User: The target is N-alpha-acetyltransferase 40 from Tritrichomonadida, possibly just one domain of it.

Target sequence: MSARVKAKKAAIRAETELINQKRAQIAECEKLEDPLSLVPMFKKFNKNGLNVDVSALNKCPEEFEEWAFQLIEKNMKAIYEETWGWNPDSKEAELLDESARFLFAYNSENQPVGFVHYRFEFDNLETKSFIYDIQLEEEFQGKGLGKFLLQAVEFITLKLKLDCVMTTLFKENVKGRGFFKHMHYQVHKTSPALMDPENEHEYDHEILYKPLVKKT

Starting 72-residue minibinder: MADDLDGLSPEELDARLDEILRKLITIWYDEGPDALRAVVKTFSRDAKEKLVDHAHKGPKHAAVMAVVKRAR

Backbone model:
């Protein structure tokens, strides 16, 4: 067996071991009952006339499943109809997935006013928190709460030593794209504009991410 | 890959479409868009329609679904 073949086999084994380690890391993250306890400064938002308590949940609360779906529907259905089509059964299944993780924002009457649906994921050799939805009731928008919730996910991700926070955004979601760009999210190398530039116009989306700076 | 969809129960069809989607996503990441287009070109029109009807899996599957939709 030549030295080149031995070196290639060793490299394959090393990559396989790293993949297994990263998958195990994600599995451990998914067992956390309260990731927000790593960043307790994000449990309360008291600014701009809002008084909001934030909870980390490992599932969408049953009493608020319909509310969460209707909030996504209210905010996003028109955009979906112009892109992938609106499929309520699939969106509901997405919210009820065992891997779905949540930050729920509650007003002083313990009623939900917004949420983040995120998941801990490993793919493309990157560990991440992937943002599926950030949705707020209209009267809670534009007052810094969305930024606060996204930053909570970012700091959780940093404390867990994951590589990045990532999301997919429809090109037609001008408001959402502006929000993430303002938060210093950048185009990820897996975006269609970078992977398939000659056919970019055939894609309705881009992939944005924020790399988290880590030690050595 | 997609030629065994006829005669499946709804539950079997969902599971098979999920499996096909996962394989297509792997091709997109590992081999790139030209390889994905070549595979999807081998699918029947019916298989492509079933994949599109199935695929509201959320934002990380968007690139694969765009390729399948284009190939219809």
């Amino acid at each position: 067996m030549s030295a080149r073949v031995k070196a290639k086999k060793a490299a394959i084994r090393a990559e396989t071991e790293l993949i297994n380690q990263k998958r195990a890391q994600i599995a451990e993250c998914e067992k956390l009952e309260d990731p927000l306890s790593l960043v307790p400064m994000f449990k309360k938002f008291n600014k701009n006339g809002l008084n909001v308590d934030v909870s980390a949940l490992n599932k969408c609360p049953e009493e608020f499943e319909e509310w969460a779906f209707q909030l996504i529907e209210k905010n996003m259905k028109a955009i979906y109809e112009e892109t992938w089509g609106w499929n309520p059964d699939s969106k509901e299944a997405e919210l009820l997935d065992e891997s779905a993780r949540f930050l729920f924002a509650y007003n002083s009457e313990n009623q939900p006013v917004g949420f983040v649906h995120y998941r801990f994921e490993f793919d493309n050799l990157e560990t991440k928190s992937f943002i599926y939805d950030i949705q707020l009731e209209e009267e809670f928008q534009g007052k810094g709460l969305g930024k606060f919730l996204l930053q909570a996910v970012e700091f959780i991700t940093l404390k867990l030593k994951l590589d990045c926070v990532m999301t997919t955004l429809f090109k037609e979601n001008v408001k959402g794209r502006g929000f993430f760009k303002h938060m210093h999210y950048q185009v990820h190398k897996t975006s269609p504009a970078l992977m398939d530039p000659e056919n970019e116009h055939e894609y309705d989306h881009e992939i944005l991410y924020k790399p988290l700076v880590k030690k050595t | 890959m997609a030629d065994d969809l006829d005669g499946l129960s709804p539950e079997e069809l969902d599971a098979r479409l999920d499996e096909i989607l996962r394989k297509l996503i792997t091709i997109w990441y590992d081999e790139g868009p030209d390889a994905l287009r070549a595979v999807v070109k081998t699918f029947s029109r019916d298989a492509k329609e079933k994949l599109v009807d199935h695929a509201h899996k959320g934002p990380k599957h968007a690139a694969v679904m765009a390729v399948v939709k284009r190939a219809r």

What is the site like?

Advisor: It spans target helices, strands and loops, with aromatics such as W84, Y132 and Y203 and acids such as E121, D123 and D196. All structures and outcomes here are computed, with no experimental check.

User: The starting binder is our template. Does changing its P to I at position 33 and R to H at 37 make association less stable?

Advisor: Yes, far less stable, by prediction. In the template's second helix, P33 rests against target M195 and D196, and R37 forms a salt bridge with D196. The mutant has no reliable pose, and either change could be responsible.

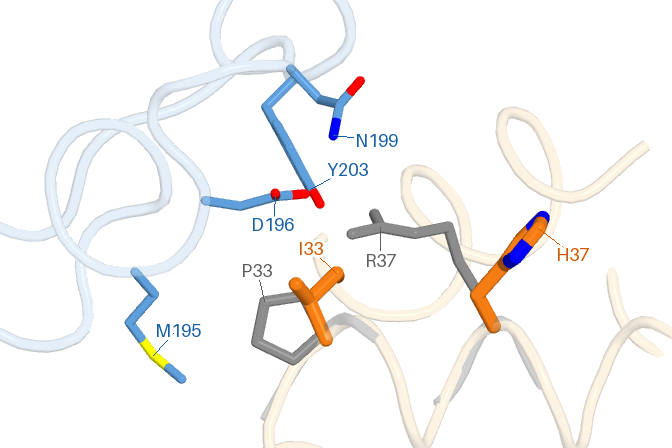
P to I at 33 and R to H at 37, overlaid on the template's pose near target M195 and D196, with old side chains gray, new ones orange and target residues blue. The close-ups each come from a single predicted structure, whose polar contacts are dashed; the text goes by what most predictions agree on, which may be fewer bonds.

User: Is weaker binding predicted with G to S at position 58?

Advisor: No, comparable binding is predicted. This loop residue grazes target W84 and E94 as glycine, and W84 and Y132 as serine. Binder Y29 gains contact with target N124, but the template stays.

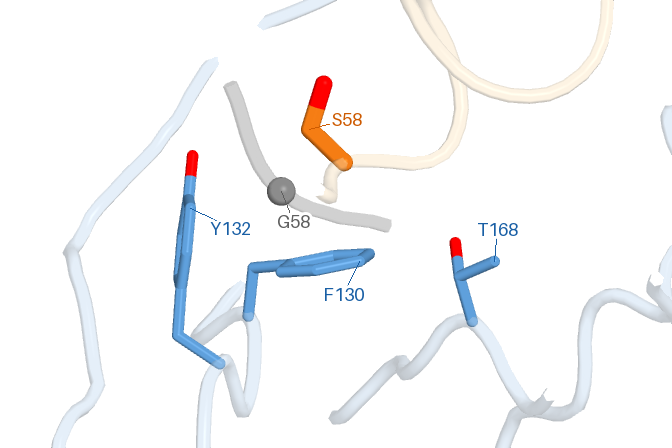
G to S at 58 near target F130, Y132 and T168, with the old binder overlaid on the new pose.

User: Is R to H at position 37 with P to T at 59 stronger, weaker or unchanged?

Advisor: Much weaker in the model, with no dependable pose. Loop residue P59 normally sits against target F130, Y132 and T168, with a backbone hydrogen bond to T168. Threonine may loosen that loop, while shorter, mostly neutral histidine may lose the salt bridge.

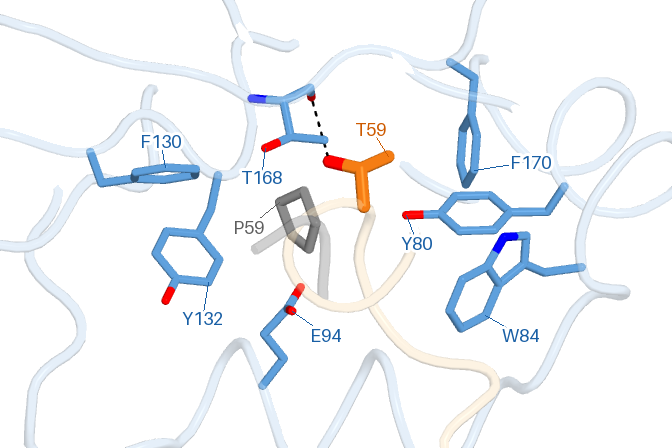
P to T at 59 near target F130, Y132 and T168.

User: How's binding affected by W to H at position 28?

Advisor: Very negatively, the prediction says. W28, in the first helix, lies against target M195 and Y203. With histidine no convincing pose emerges, perhaps because a smaller, more polar ring covers that greasy patch poorly.

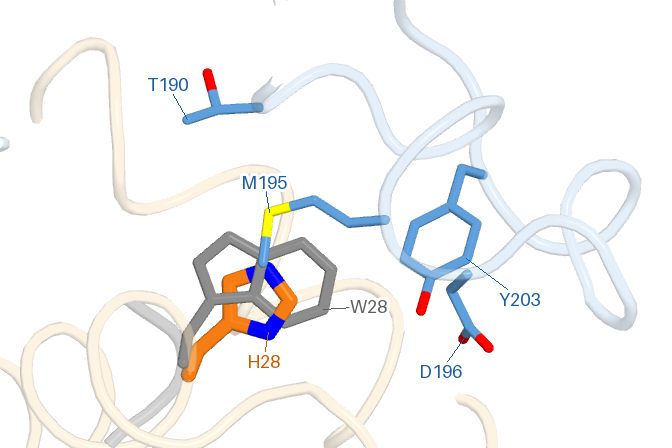
W to H at 28, overlaid on the template's pose near target M195 and Y203.

User: What happens to expected affinity with H to Q at position 54 and G to S at 58?

Advisor: Expected affinity increases, making this the template. Position 54, in the third helix, has no steady target contact either way, and S58 only brushes target E94 and Y132. Binder W28 gains target P192 and a hydrogen bond to T190's backbone, while Y29 meets target N124. Serine alone makes little difference, so glutamine or the pairing seems responsible, though its contacts don't show how.

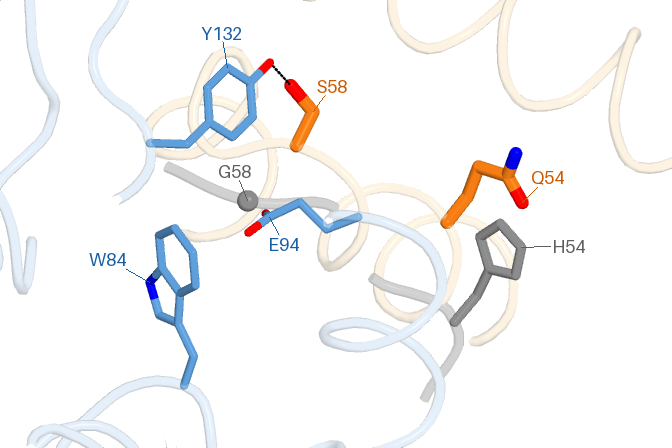
H to Q at 54 and G to S at 58, with target W84, E94 and Y132.

User: Do R to I at position 37 and K to D at 69 destabilize the association?

Advisor: Yes, a large loss is predicted. I37 cannot bridge to target D196, and D69 loses lysine's light touch on target T83 and W84. Binder R70 pairs with D196 instead, but P59 loses target F130 and its bond to T168. Removing two positive charges plausibly suits this acidic site poorly.

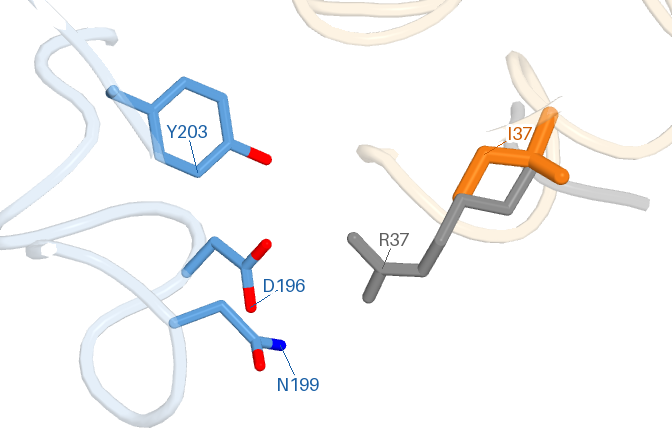
R to I at 37 near target D196, N199 and Y203.

User: Is poorer binding expected from P to K at position 33?

Advisor: Yes, far poorer binding is expected, with no trustworthy pose. Although lysine could complement target D196, proline's compact fit against it and M195, or its shaping of the helix start, may matter more.

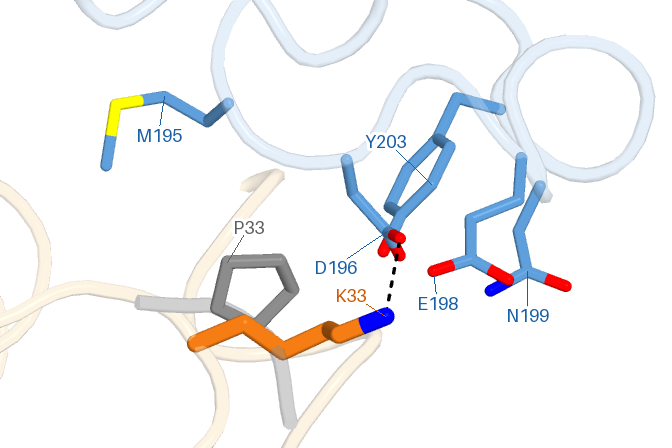
P to K at 33 near target M195 and D196.

User: Stronger, weaker or unchanged for I to W at position 25?

Advisor: Stronger, as modelled, and it becomes the template. In the first helix, I25 makes no lasting target contact. Tryptophan reaches target D123, T190 and I207 and hydrogen-bonds to D123, so its length and ring NH probably both help. Binder Y29 also bonds to target N124's backbone and K60 bridges to D123, though P59 packs less against target T168.

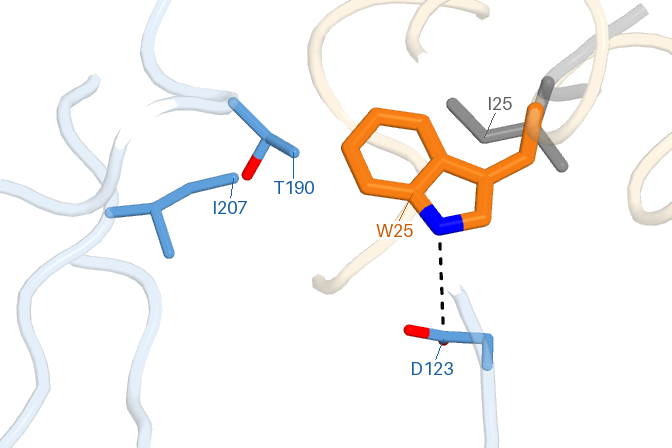
I to W at 25 with target D123, T190 and I207.

User: How does binding respond to P to D at position 33 with K to E at 60?

Advisor: Very negatively in the prediction, leaving no credible pose. Loop residue K60 pairs with target E121 and D123, which glutamate would likely repel, and D33 would face target D196. Their separate effects are unknown.

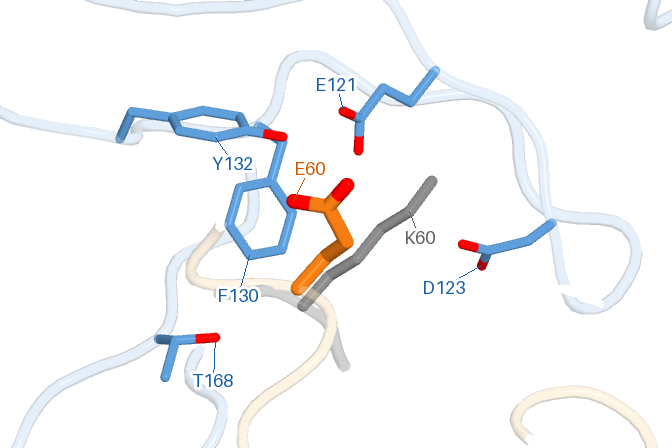
K to E at 60, overlaid on the template's pose near target E121 and D123.

User: What is the expected affinity change for A to F at position 63?

Advisor: A large expected decrease. Both residues, in the fourth helix, only skim target Y203 and H205. Binder R37 gains a hydrogen bond to Y203, but P59 loses its bond to target T168, suggesting the bulk shifts the neighboring loop.

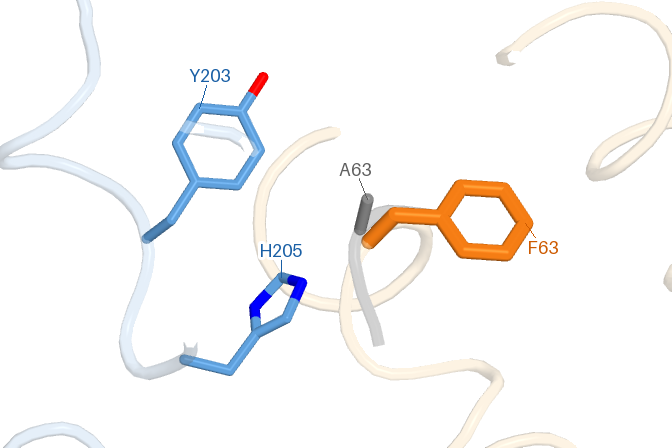
A to F at 63 beside target Y203 and H205.

User: Does P to D at position 59 make association less stable?

Advisor: Yes, predicted stability drops. Aspartate keeps target W84 and hydrogen-bonds to Y80 and, through backbone, E94, but gives up Y132 and T168. Its charge also lies near E94's, a likely penalty.

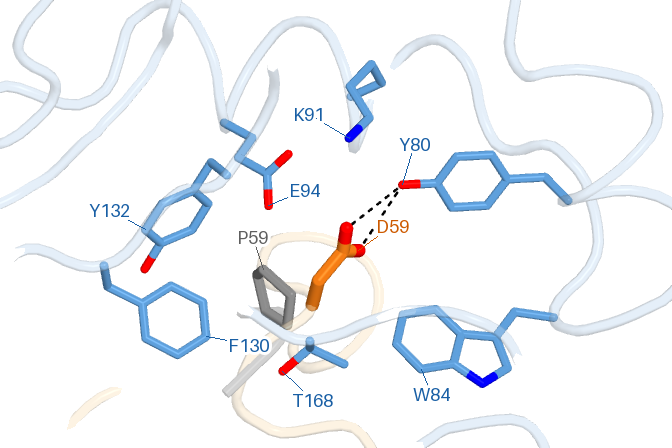
P to D at 59 among target Y80, W84, E94 and Y132.

User: Is weaker binding predicted for Y to F at position 29 with A to R at 62?

Advisor: Yes, much weaker binding is predicted. Without the hydroxyl, F29 loses the bond to target N124's backbone, though it adds contact with T190. A62 nestles against target W84 and H205; arginine also reaches T168 and F170, but binder P59 loses its bond to T168. Crowding or the missing hydroxyl could explain it.

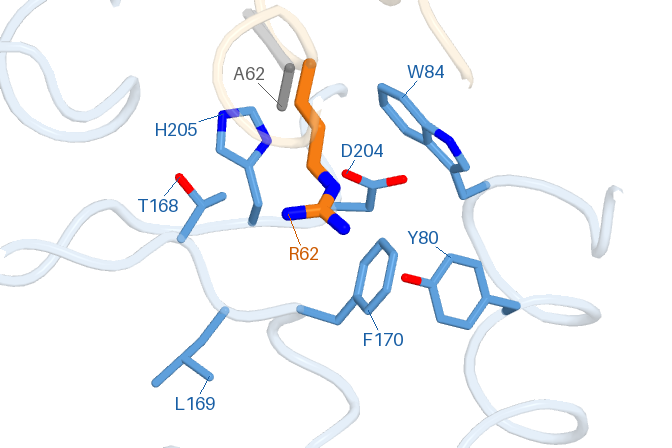
A to R at 62 among target W84, T168, F170 and H205.

User: Where does A to G at position 62 fall: stronger, weaker or unchanged?

Advisor: Far weaker, by prediction. Glycine hardly reaches target W84 and H205. Alanine's methyl probably both fills that space and steadies the fourth helix.

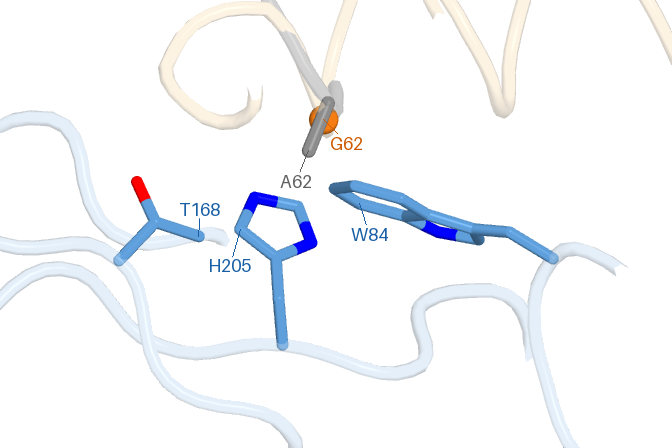
A to G at 62 beside target W84 and H205.

User: How's binding affected by D to S at position 53 with P to F at 59?

Advisor: Negatively, in the model. Position 53 only grazes target S90 either way. F59 touches target W84, T168 and F170 but lacks proline's Y132 contact and backbone bond, and binder W25 loses target I207. The larger ring may reseat the binder, though it isn't tested alone.

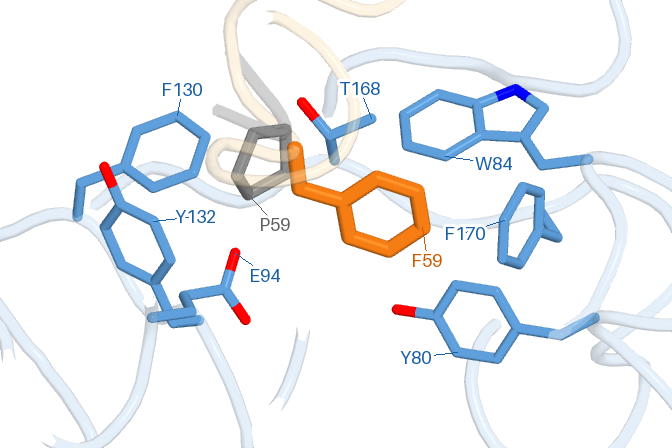
P to F at 59 among target W84, T168 and F170.

User: What is expected of affinity with W to I at position 25 and V to T at 39?

Advisor: A predicted decrease. Isoleucine gives up target D123, T190 and I207, and binder Y29 loses its bond to target N124. Position 39 has no steady target contact either way, so undoing the tryptophan is the likelier cause.

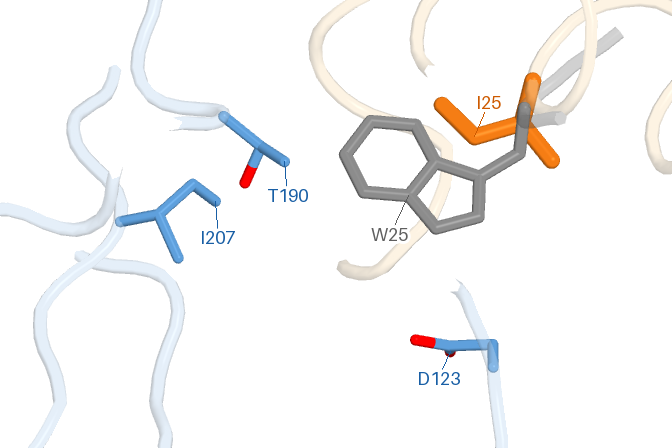
W to I at 25 near target D123, T190 and I207.

User: Is association less stable with K to E at position 57 and P to Y at 59?

Advisor: Yes, much less stable in the prediction. Position 57 trades target S90 for W84. Y59 spreads across the target's aromatics and bonds to Y80, but the backbone bond to T168 disappears, as do binder W28's and Y29's hydrogen bonds. Bulk or added negative charge may be responsible.

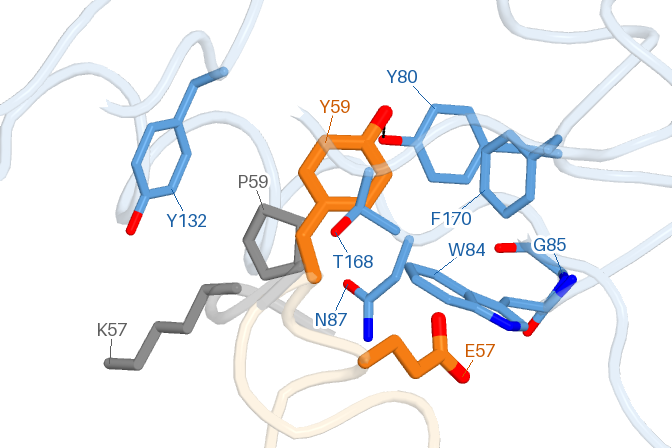
K to E at 57 and P to Y at 59, near target Y80, W84 and Y132.

User: Which design is best overall?

Advisor: The template carrying I to W at 25, H to Q at 54 and G to S at 58. It is predicted to bind far better than the start, with a confidently modelled interface.

Final sequence: MADDLDGLSPEELDARLDEILRKLWTIWYDEGPDALRAVVKTFSRDAKEKLVDQAHKSPKHAAVMAVVKRAR

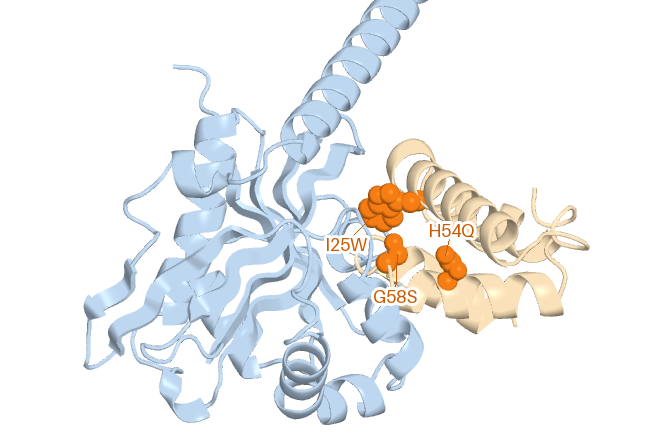
The final complex, target pale blue and binder pale orange, with side chains that differ from the start as orange spheres.

User: What does this target want from a binder?

Advisor: The predictions favor large, hydrogen-bonding aromatics on the first helix: W25 at target D123 and I207, W28 at target M195 and Y203, and probably Y29 at target N124. They favor compact residues elsewhere: P33 against target M195, P59 at target Y132 and T168, and A62 against target W84 and H205. Binder R37, K60 and R70 offer positive charge to target D196, E121/D123 and E202, though none is changed alone. Keep Q54 and S58 together. Avoid replacing either proline, shrinking 25, 28 or 62, adding bulk around 62 and 63, or facing the target's acids with more acids.